Design review: a nanobody against Replication factor A protein 3

Target, Replication factor A protein 3 from Scheffersomyces (possibly one domain of it): MNAMSIRVDATRLQQFQGKVVRVMGRCELFNTNDMRGKLESNGPIPIKSPSQILEAGKNYEIIGRIGSGDDLTVQVYTMTELSDDFNLEVAKKLVDFVHKVPELFYTT
Starting design, a nanobody: QVQLVESGGGLVQAGGSLRLSCAASGSISDLDIWGWYRQAPGKQRELVAAIVAGEPPRYADSVKGRFTLSRDNAKNTVYLQMNSLKPEDTAVYYCNVIAKDDYWGQGTQVTVSS

This is the structural model for those sequences.
Amino acid sequence: MNAMSIRVDATRLQQFQGKVVRVMGRCELFNTNDMRGKLESNGPIPIKSPSQILEAGKNYEIIGRIGSGDDLTVQVYTMTELSDDFNLEVAKKLVDFVHKVPELFYTT
Amino acid sequence: QVQLVESGGGLVQAGGSLRLSCAASGSISDLDIWGWYRQAPGKQRELVAAIVAGEPPRYADSVKGRFTLSRDNAKNTVYLQMNSLKPEDTAVYYCNVIAKDDYWGQGTQVTVSS
């Protein structure tokens, strides 16, 4: 219960490359032909979602793995739709907060 | 706007308990971070406990096992149950909410006598 995926936004993708992460953002586009899209989360995040469709304009929390090498695409494992009242600026503050006090959130 | 009202502080003997409350007077978003901080005289303010919406509470090492943070969404209130209090817990305790804006309460004094 106390182990949670590390929360990231676009500015932290390279730092946590290859890891399973938690992202909150707004889907800006999603192409159902290749099941790829883009989330806005303090910057753009490329995603691939092989089995689940995201809708442009909607807000999501995803758990996924950041790619390796030069590919920072997040492969979506799970997603939950967030309310339309979801605020991207607050999501940024949340990510900043948990990384300022990682000893409370992400120590082993 | 939103105001945070802390209550429940006071004077207690070592080993005793207090329950702090922090109630918001207005609407806060579904995504928020609630925290309790404390500041002893001559010391910097330190984070004691925090809860991010949708996650379990987290605690500073100095209070783990003694303090419990809980949240009542229907009442826009968080509680800090403080058990096994020690003189070093003596401080002004502040409630903080990070949402669209950042809000702070006025603080409530907790004094633990030996």
């Amino acid at each position: 219960m106390n182990a949670m995926s590390i929360r990231v936004d676009a500015t932290r993708l390279q730092q946590f490359q290859g890891k399973v992460v938690r992202v909150m953002g707004r889907c800006e586009l999603f192409n159902t032909n290749d099941m790829r899209g883009k989330l806005e989360s303090n910057g753009p995040i490329p995603i691939k979602s092989p089995s689940q469709i995201l809708e442009a304009g909607k807000n999501y929390e995803i758990i996924g793995r950041i790619g390796s090498g030069d590919d920072l695409t997040v492969q979506v494992y799970t997603m939950t739709e967030l309310s339309d009242d979801f605020n991207l600026e607050v999501a940024k503050k949340l990510v900043d907060f948990v990384h300022k006090v990682p000893e409370l959130f992400y120590t082993t | 706007q939103v105001q945070l009202v802390e209550s429940g502080g006071g004077l207690v003997q070592a080993g005793g308990s207090l329950r702090l409350s922090c109630a918001a007077s207005g609407s806060i978003s579904d995504l928020d971070i609630w925290g309790w901080y404390r500041q002893a005289p001559g010391k910097q303010r330190e984070l004691v406990a925090a809860i991010v919406a949708g996650e379990p509470p987290r605690y500073a090492d100095s209070v783990k096992g003694r303090f419990t943070l809980s949240r009542d969404n229907a009442k826009n209130t968080v509680y800090l149950q403080m058990n096994s209090l020690k003189p070093e817990d003596t401080a002004v305790y502040y409630c903080n909410v990070i949402a669209k804006d950042d809000y702070w309460g006025q603080g409530t004094q907790v004094t633990v006598s030996s």

Every structure and every binding effect below was computed, and none was measured. Residues are numbered sequentially along each chain as shown.

1. The first design carried one substitution on the starting nanobody, which served as the running best: R58Q, in CDR2. The binder's Arg58 packed against Leu104 and Phe105 of the target, and its side chain hydrogen-bonded to the backbone of Phe105. Basically, R58Q was predicted to push binding sharply downward, and the starting design stayed the running best. No dependable placement was predicted for Gln58, so its contacts cannot be read. A likely reason is that glutamine is shorter than arginine and uncharged, and so a poor stand-in for a side chain that had both packed and hydrogen-bonded.

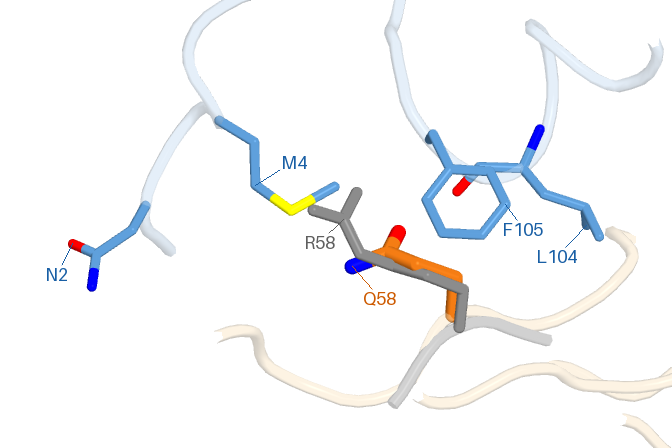
Close-up of R58Q, with the old side chain in gray, the new one in orange and target residues Asn2, Met4, Leu104 and Phe105 in blue. Only one of the repeated predictions is pictured each time, with dashes for its possible hydrogen bonds; only those that persist from model to model count as bonds in the text.

2. The next design carried K100Y, in CDR3. The binder's Lys100 met the target through its own backbone, which hydrogen-bonded to Lys93, while its side chain made no listed contact. Relative to the running best, K100Y was predicted to bind about the same, so it was not carried forward. Tyr100 kept the backbone hydrogen bond and added packing against the target's Asn87, while Glu55 of the binder lost its packing on Met4. The backbone bond does not depend on the side chain, which may be why the exchange mattered so little.

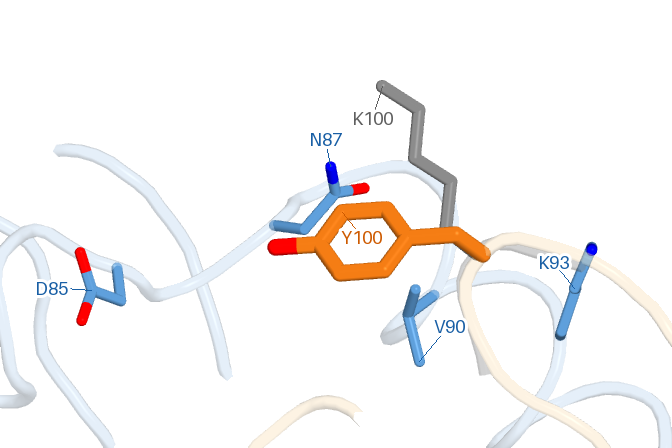
Close-up of K100Y beside target residues Asp85, Asn87, Val90 and Lys93.

3. This design combined A50S and R58I in CDR2 with D101N and D102Y in CDR3. In the running best, Ala50 packed on the target's Phe97, Arg58 held Leu104 and Phe105 as before, Asp101 lay near Lys93 without a firm contact, and Asp102 formed a salt bridge with Lys93. If these four substitutions were made together, binding of this binder to the target would probably be badly compromised; the running best was unchanged. No reliable arrangement was predicted for any of the new side chains. The set removed both acids near Lys93 and the arginine at position 58, and any of these losses may have contributed, but the design cannot separate them.

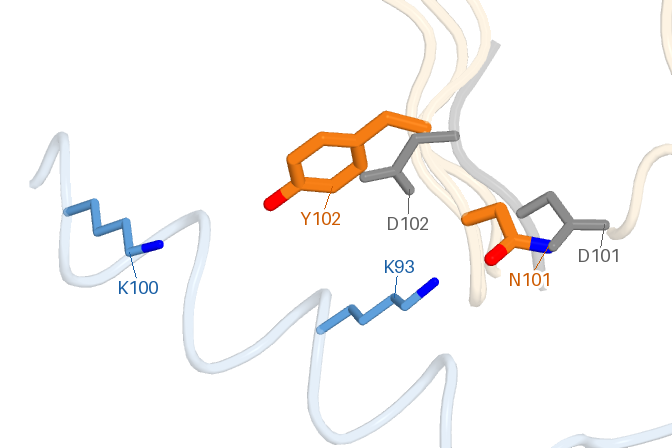
Close-up of D102Y and D101N, laid onto the earlier design's pose, with target residues Lys93 and Lys100.

4. Here I33S in CDR1 was combined with A53D, P56H and R58F in CDR2. The binder's Ile33 packed on Leu94 and Phe97 of the target, and Arg58 made its usual contacts with Leu104 and Phe105; Ala53 and Pro56 had no steady contact. Basically, the combination was predicted to push binding far downward, and it was not kept. The binder settled in a different pose, with Phe58 packed on the target's Ile63 and Tyr77 and Ser33 only grazing Gln75 and Tyr77. Small, polar serine could not replace the greasy contact of isoleucine, which may have helped loosen the original pose, though the other substitutions may share the blame.

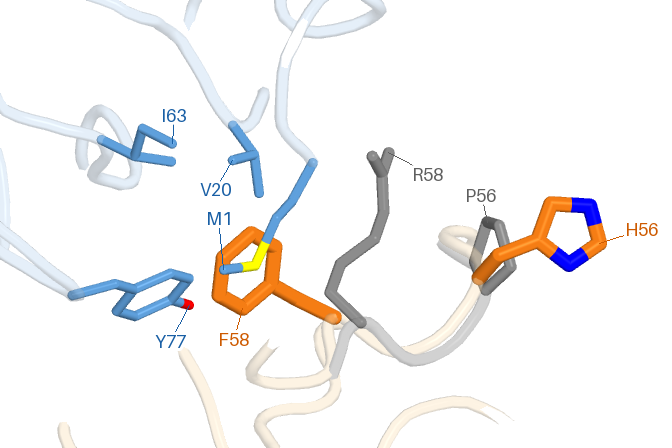
Close-up of R58F and P56H, with the old binder laid onto the new pose, beside target residues Met1, Val20, Ile63 and Tyr77.

5. A single substitution followed at the same CDR1 position: I33E. Ile33 of the running best sat against the target's Leu94 and Phe97. Relative to the running best, I33E was predicted to bind far worse, and the starting design remained in place. Glu33 had no trustworthy position in the model. The probable cause is the burial of a negative charge where the target offers leucine and phenylalanine.

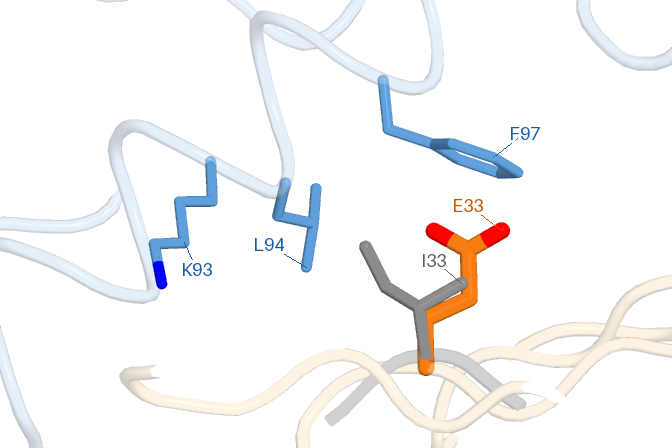
Close-up of I33E, laid onto the earlier design's pose, with target residues Lys93, Leu94 and Phe97.

6. The next design carried V52L, in CDR2. The binder's Val52 packed between Leu94 and Phe105 of the target. If V52L were made, binding would probably be compromised, plainly though not drastically, and the substitution was dropped. Leu52 kept both contacts and added Phe97, yet Leu31 lost its packing on Phe86 and Glu55 lost Met4. The larger side chain may have gained locally at the expense of its neighbors' fit.

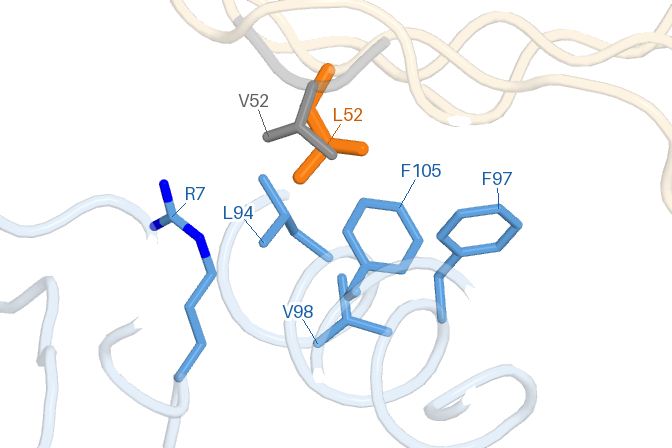
Close-up of V52L among target residues Arg7, Leu94, Phe97, Val98 and Phe105.

7. This design joined L31V in CDR1, V52W in CDR2, and D101E and D102Q in CDR3. In the running best, Leu31 packed on Met24, Phe86, Val90, Ala91 and Leu94 of the target, Val52 on Leu94 and Phe105, Asp101 sat close to Lys93, and Asp102 was salt-bridged to Lys93. Basically, the four together were predicted to push binding strongly downward, so none was carried forward. The model gave no settled position for the new residues. Tryptophan is much bulkier than valine and may not have fitted at position 52, but the design does not isolate it.

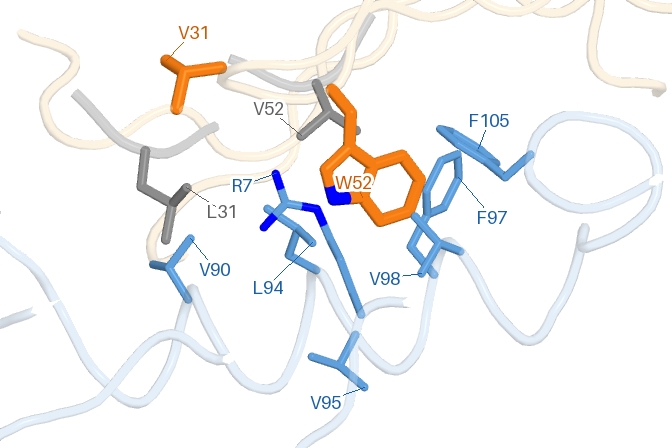
Close-up of V52W and L31V, laid onto the earlier design's pose, with target residues Arg7, Val90, Leu94, Val95, Phe97, Val98 and Phe105.

8. Position 58 was revisited alone with R58Y. The binder's Arg58 still packed on the target's Leu104 and Phe105 and hydrogen-bonded to the backbone of Phe105. Relative to the running best, R58Y was predicted to bind far worse, and arginine was retained. Tyr58 had no dependable placement. Tyrosine can pack and hydrogen-bond, so the missing positive charge and the different shape are the likelier explanations.

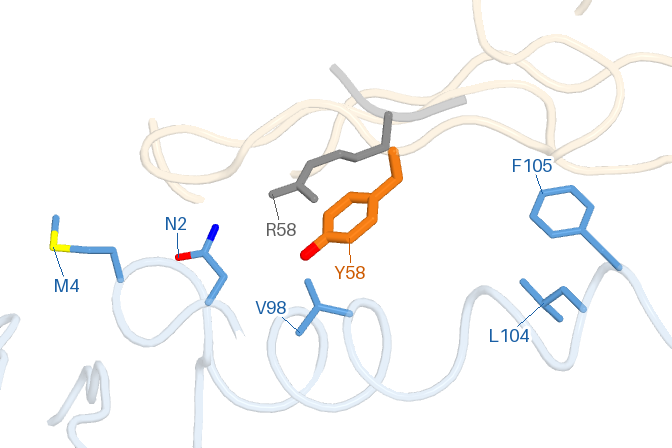
Close-up of R58Y with target residues Asn2, Met4, Val98, Leu104 and Phe105.

9. Next came L31Y in CDR1 with A99F, K100R and D101V in CDR3. The binder's Leu31 covered Met24, Phe86, Val90, Ala91 and Leu94; Ala99 and Lys100 both hydrogen-bonded to the target's Lys93 through their backbones; Asp101 was merely near Lys93. If all four were made, binding would probably be severely compromised, and the running best stood. Tyr31 packed on Met24, Leu82, Asp85 and Phe86 and hydrogen-bonded to Ser83, and Phe99 packed on Lys93 and Leu94. However, the backbone bonds to Lys93 disappeared, as did the packing of Ala50 and Val52. The bulk of Phe99 may have displaced CDR3, though the combination leaves this open.

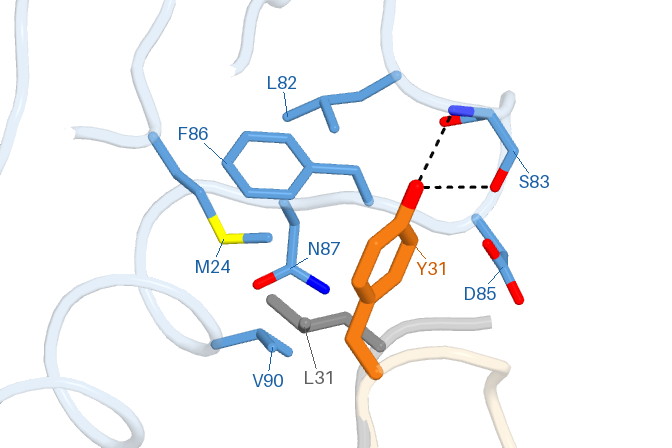
Close-up of L31Y with target residues Met24, Leu82, Ser83, Asp85, Phe86, Asn87 and Val90.

10. This design carried E55V, in CDR2. The binder's Glu55 packed on Met4 and formed a salt bridge with Arg7 of the target. Basically, E55V was predicted to push binding downward by a plain margin, and glutamate was kept. The pose shifted, leaving Val55 against the target's Lys93 and Phe97. Valine has no charge to pair with Arg7, which probably accounts for at least part of the loss.

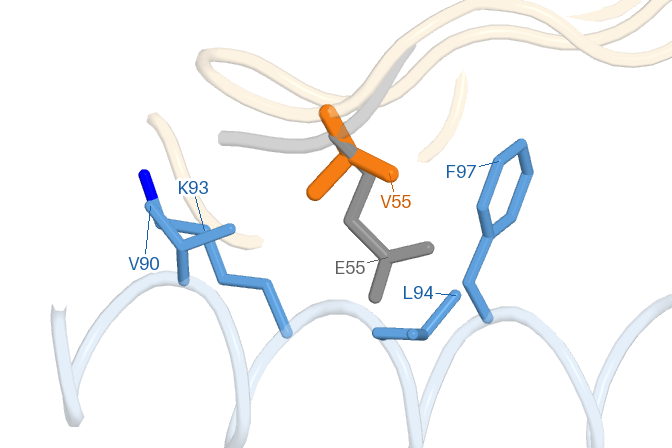
Close-up of E55V, with the old binder laid onto the new pose, beside target residues Val90, Lys93, Leu94 and Phe97.

11. Four substitutions were then made together: L31I in CDR1 and P56A, R58H and Y59W in CDR2. Leu31 and Arg58 had the contacts already described, Tyr59 only skimmed the target's Leu104, and Pro56 had no steady contact. Relative to the running best, the set was predicted to bind far worse, and it was set aside. None of the new side chains had a reliable position. Histidine is shorter than arginine and mostly uncharged, so R58H may have contributed, but nothing here isolates it.

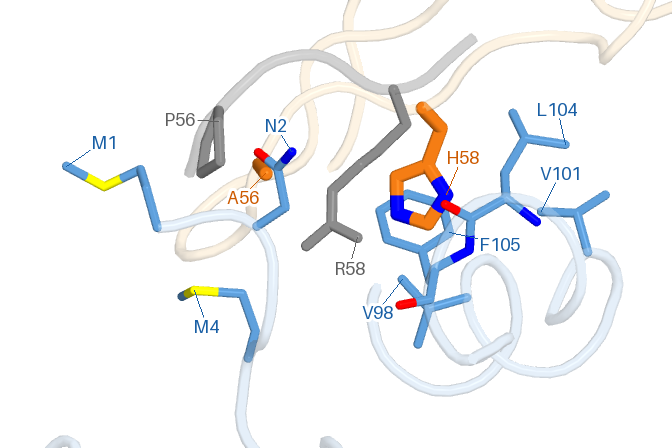
Close-up of R58H and P56A, laid onto the earlier design's pose, with target residues Met1, Asn2, Met4, Val98, Val101, Leu104 and Phe105.

12. The next design carried D32S, in CDR1. The binder's Asp32 had no steady contact with the target. If D32S were made, binding would probably be improved, and the substitution became part of the running best. Ser32 touched nothing on the target either, and Glu55 lost its packing on Met4. The contacts do not explain the gain.

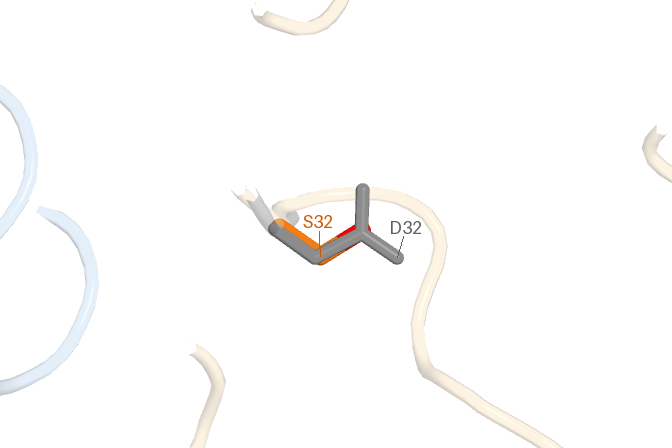
Close-up of D32S, where no target residue is close enough to be drawn.

13. On that new background came D102E, in CDR3. The binder's Asp102 held a salt bridge with the target's Lys93. Basically, D102E was predicted to push binding nowhere, and aspartate stayed. Glu102 made no steady contact, while Val52 gained packing on Phe97, Glu55 gained packing on Arg7, and Leu47 lost Phe97. The salt bridge was probably worth little overall, or its loss was offset by these small shifts.

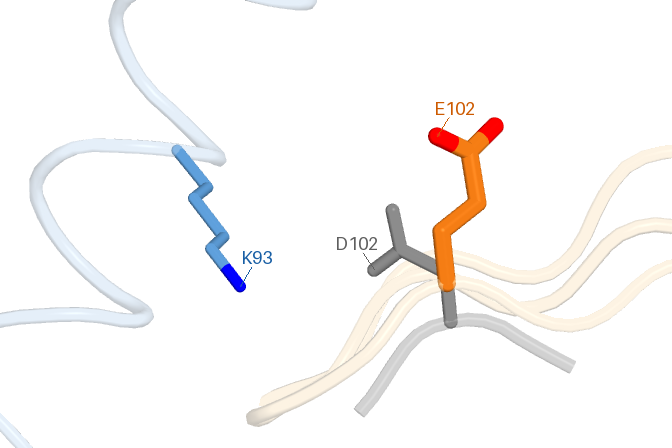
Close-up of D102E with target residue Lys93.

14. This design carried L31F, in CDR1. The binder's Leu31 packed on Met24, Phe86, Val90 and Ala91 of the target. Relative to the running best, L31F was predicted to bind better, and it was carried forward alongside D32S. Phe31 kept those contacts and also reached Asp85, Asn87 and Leu94, while Val52 gained Phe97. The larger aromatic ring likely covered more of this greasy patch. One blemish appeared: the binder's Asp30 now lay close to the target's Asp85, like charge facing like.

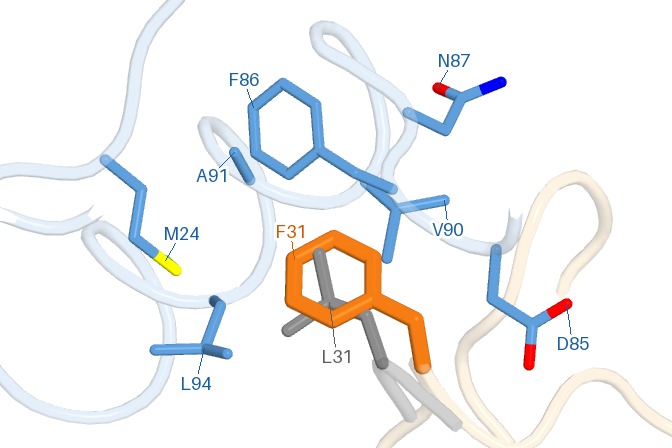
Close-up of L31F among target residues Met24, Asp85, Phe86, Asn87, Val90, Ala91 and Leu94.

15. D30S, also in CDR1, was tried next on its own. The binder's Asp30 sat near the target's Asp85, both negatively charged. If D30S were made, binding would probably be left untouched, and the running best did not change. Ser30 formed a hydrogen bond to Asp85. The local chemistry looks friendlier without the repulsion, but its effect was evidently too small to shift the prediction.

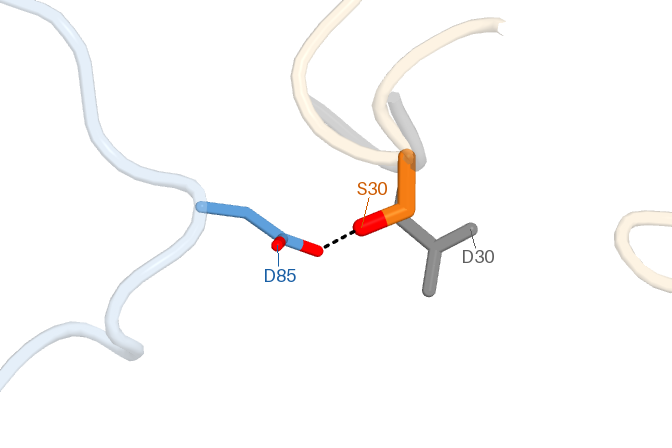
Close-up of D30S with target residue Asp85.

16. D30S returned here together with E55D in CDR2 and A99D and K100L in CDR3. In the running best, Asp30 faced the target's Asp85, Glu55 formed salt bridges with Arg7 and Arg22, and Ala99 and Lys100 hydrogen-bonded to Lys93 through their backbones. Basically, the four together were predicted to push binding upward, and all were carried forward. Ser30 hydrogen-bonded to Asp85, Asp55 kept both salt bridges, and the backbone bonds to Lys93 survived. Leu100 also packed on Glu89 and Val90, and Ala53 gained a backbone hydrogen bond to Arg7. Phe31 exchanged its contacts with Asn87, Val90 and Ala91 for one with Leu82. The added packing of Leu100 is a plausible contributor, but the gain belongs to the set.

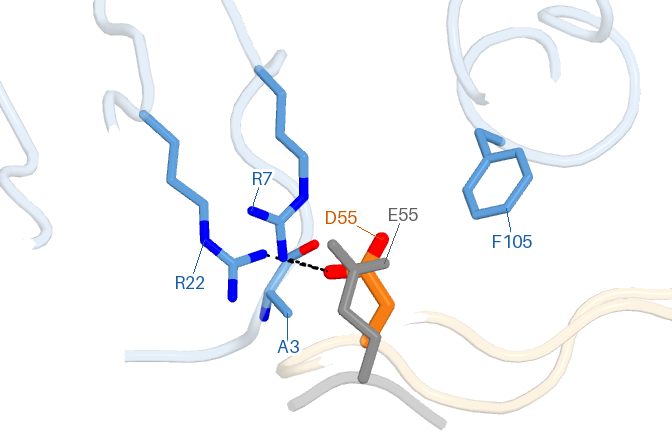
Close-up of E55D with target residues Ala3, Arg7, Arg22 and Phe105.

17. The last design carried I98M, in CDR3. The binder's Ile98 packed on the target's Lys93. Relative to the running best, I98M was predicted to bind about the same, and isoleucine was kept. Met98 made only light contact with Lys93 and Phe97, and Arg58 lost a hydrogen bond to the backbone of Leu104. Both side chains are greasy and similar in size, which may be why little changed.

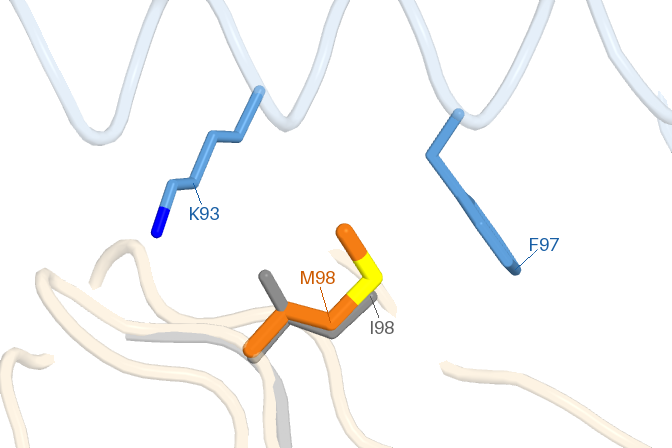
Close-up of I98M with target residues Lys93 and Phe97.

The overall best was therefore the design reached with the sixteenth set of changes, carrying D30S, L31F, D32S, E55D, A99D and K100L. It was predicted to bind far better than the starting nanobody.

Final design: QVQLVESGGGLVQAGGSLRLSCAASGSISSFSIWGWYRQAPGKQRELVAAIVAGDPPRYADSVKGRFTLSRDNAKNTVYLQMNSLKPEDTAVYYCNVIDLDDYWGQGTQVTVSS

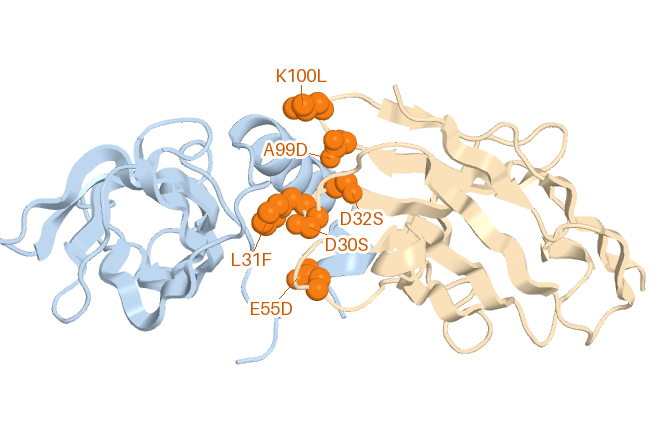
The whole final complex, with the target in pale blue, the binder in pale orange and the side chains that differ from the start shown as orange spheres.

What this target wants, as far as the predictions go, is a greasy center framed by well-placed charge. At position 33 they favored isoleucine against Leu94 and Phe97; glutamate alone was heavily penalized. Position 52 favored valine, since leucine alone was worse. Position 31 favored phenylalanine over leucine beside Met24 and Phe86, whereas valine, isoleucine and tyrosine appeared only in losing combinations and remain unjudged.

Position 58 gave the firmest lesson: keep arginine, which packs on Leu104 and Phe105 and bonds to the backbone there. Glutamine and tyrosine each failed alone, and every combination replacing this arginine fared far worse too. Position 55 favored an acid facing Arg7 and Arg22; valine was worse, while aspartate was accepted within a winning set, so its own merit over glutamate is unknown.

CDR3 looked more forgiving around Lys93. Position 98 tolerated isoleucine or methionine, position 100 tolerated lysine or tyrosine, and leucine at 100 came with a gain that it shared with other substitutions. The acid at 102 could lose its salt bridge without predicted cost. Serine at 30 was neutral alone, and serine at 32 helped for reasons the contacts do not show. The predictions therefore advise against burying charge at position 33, enlarging position 52, or giving up the arginine at 58 or the acid at 55.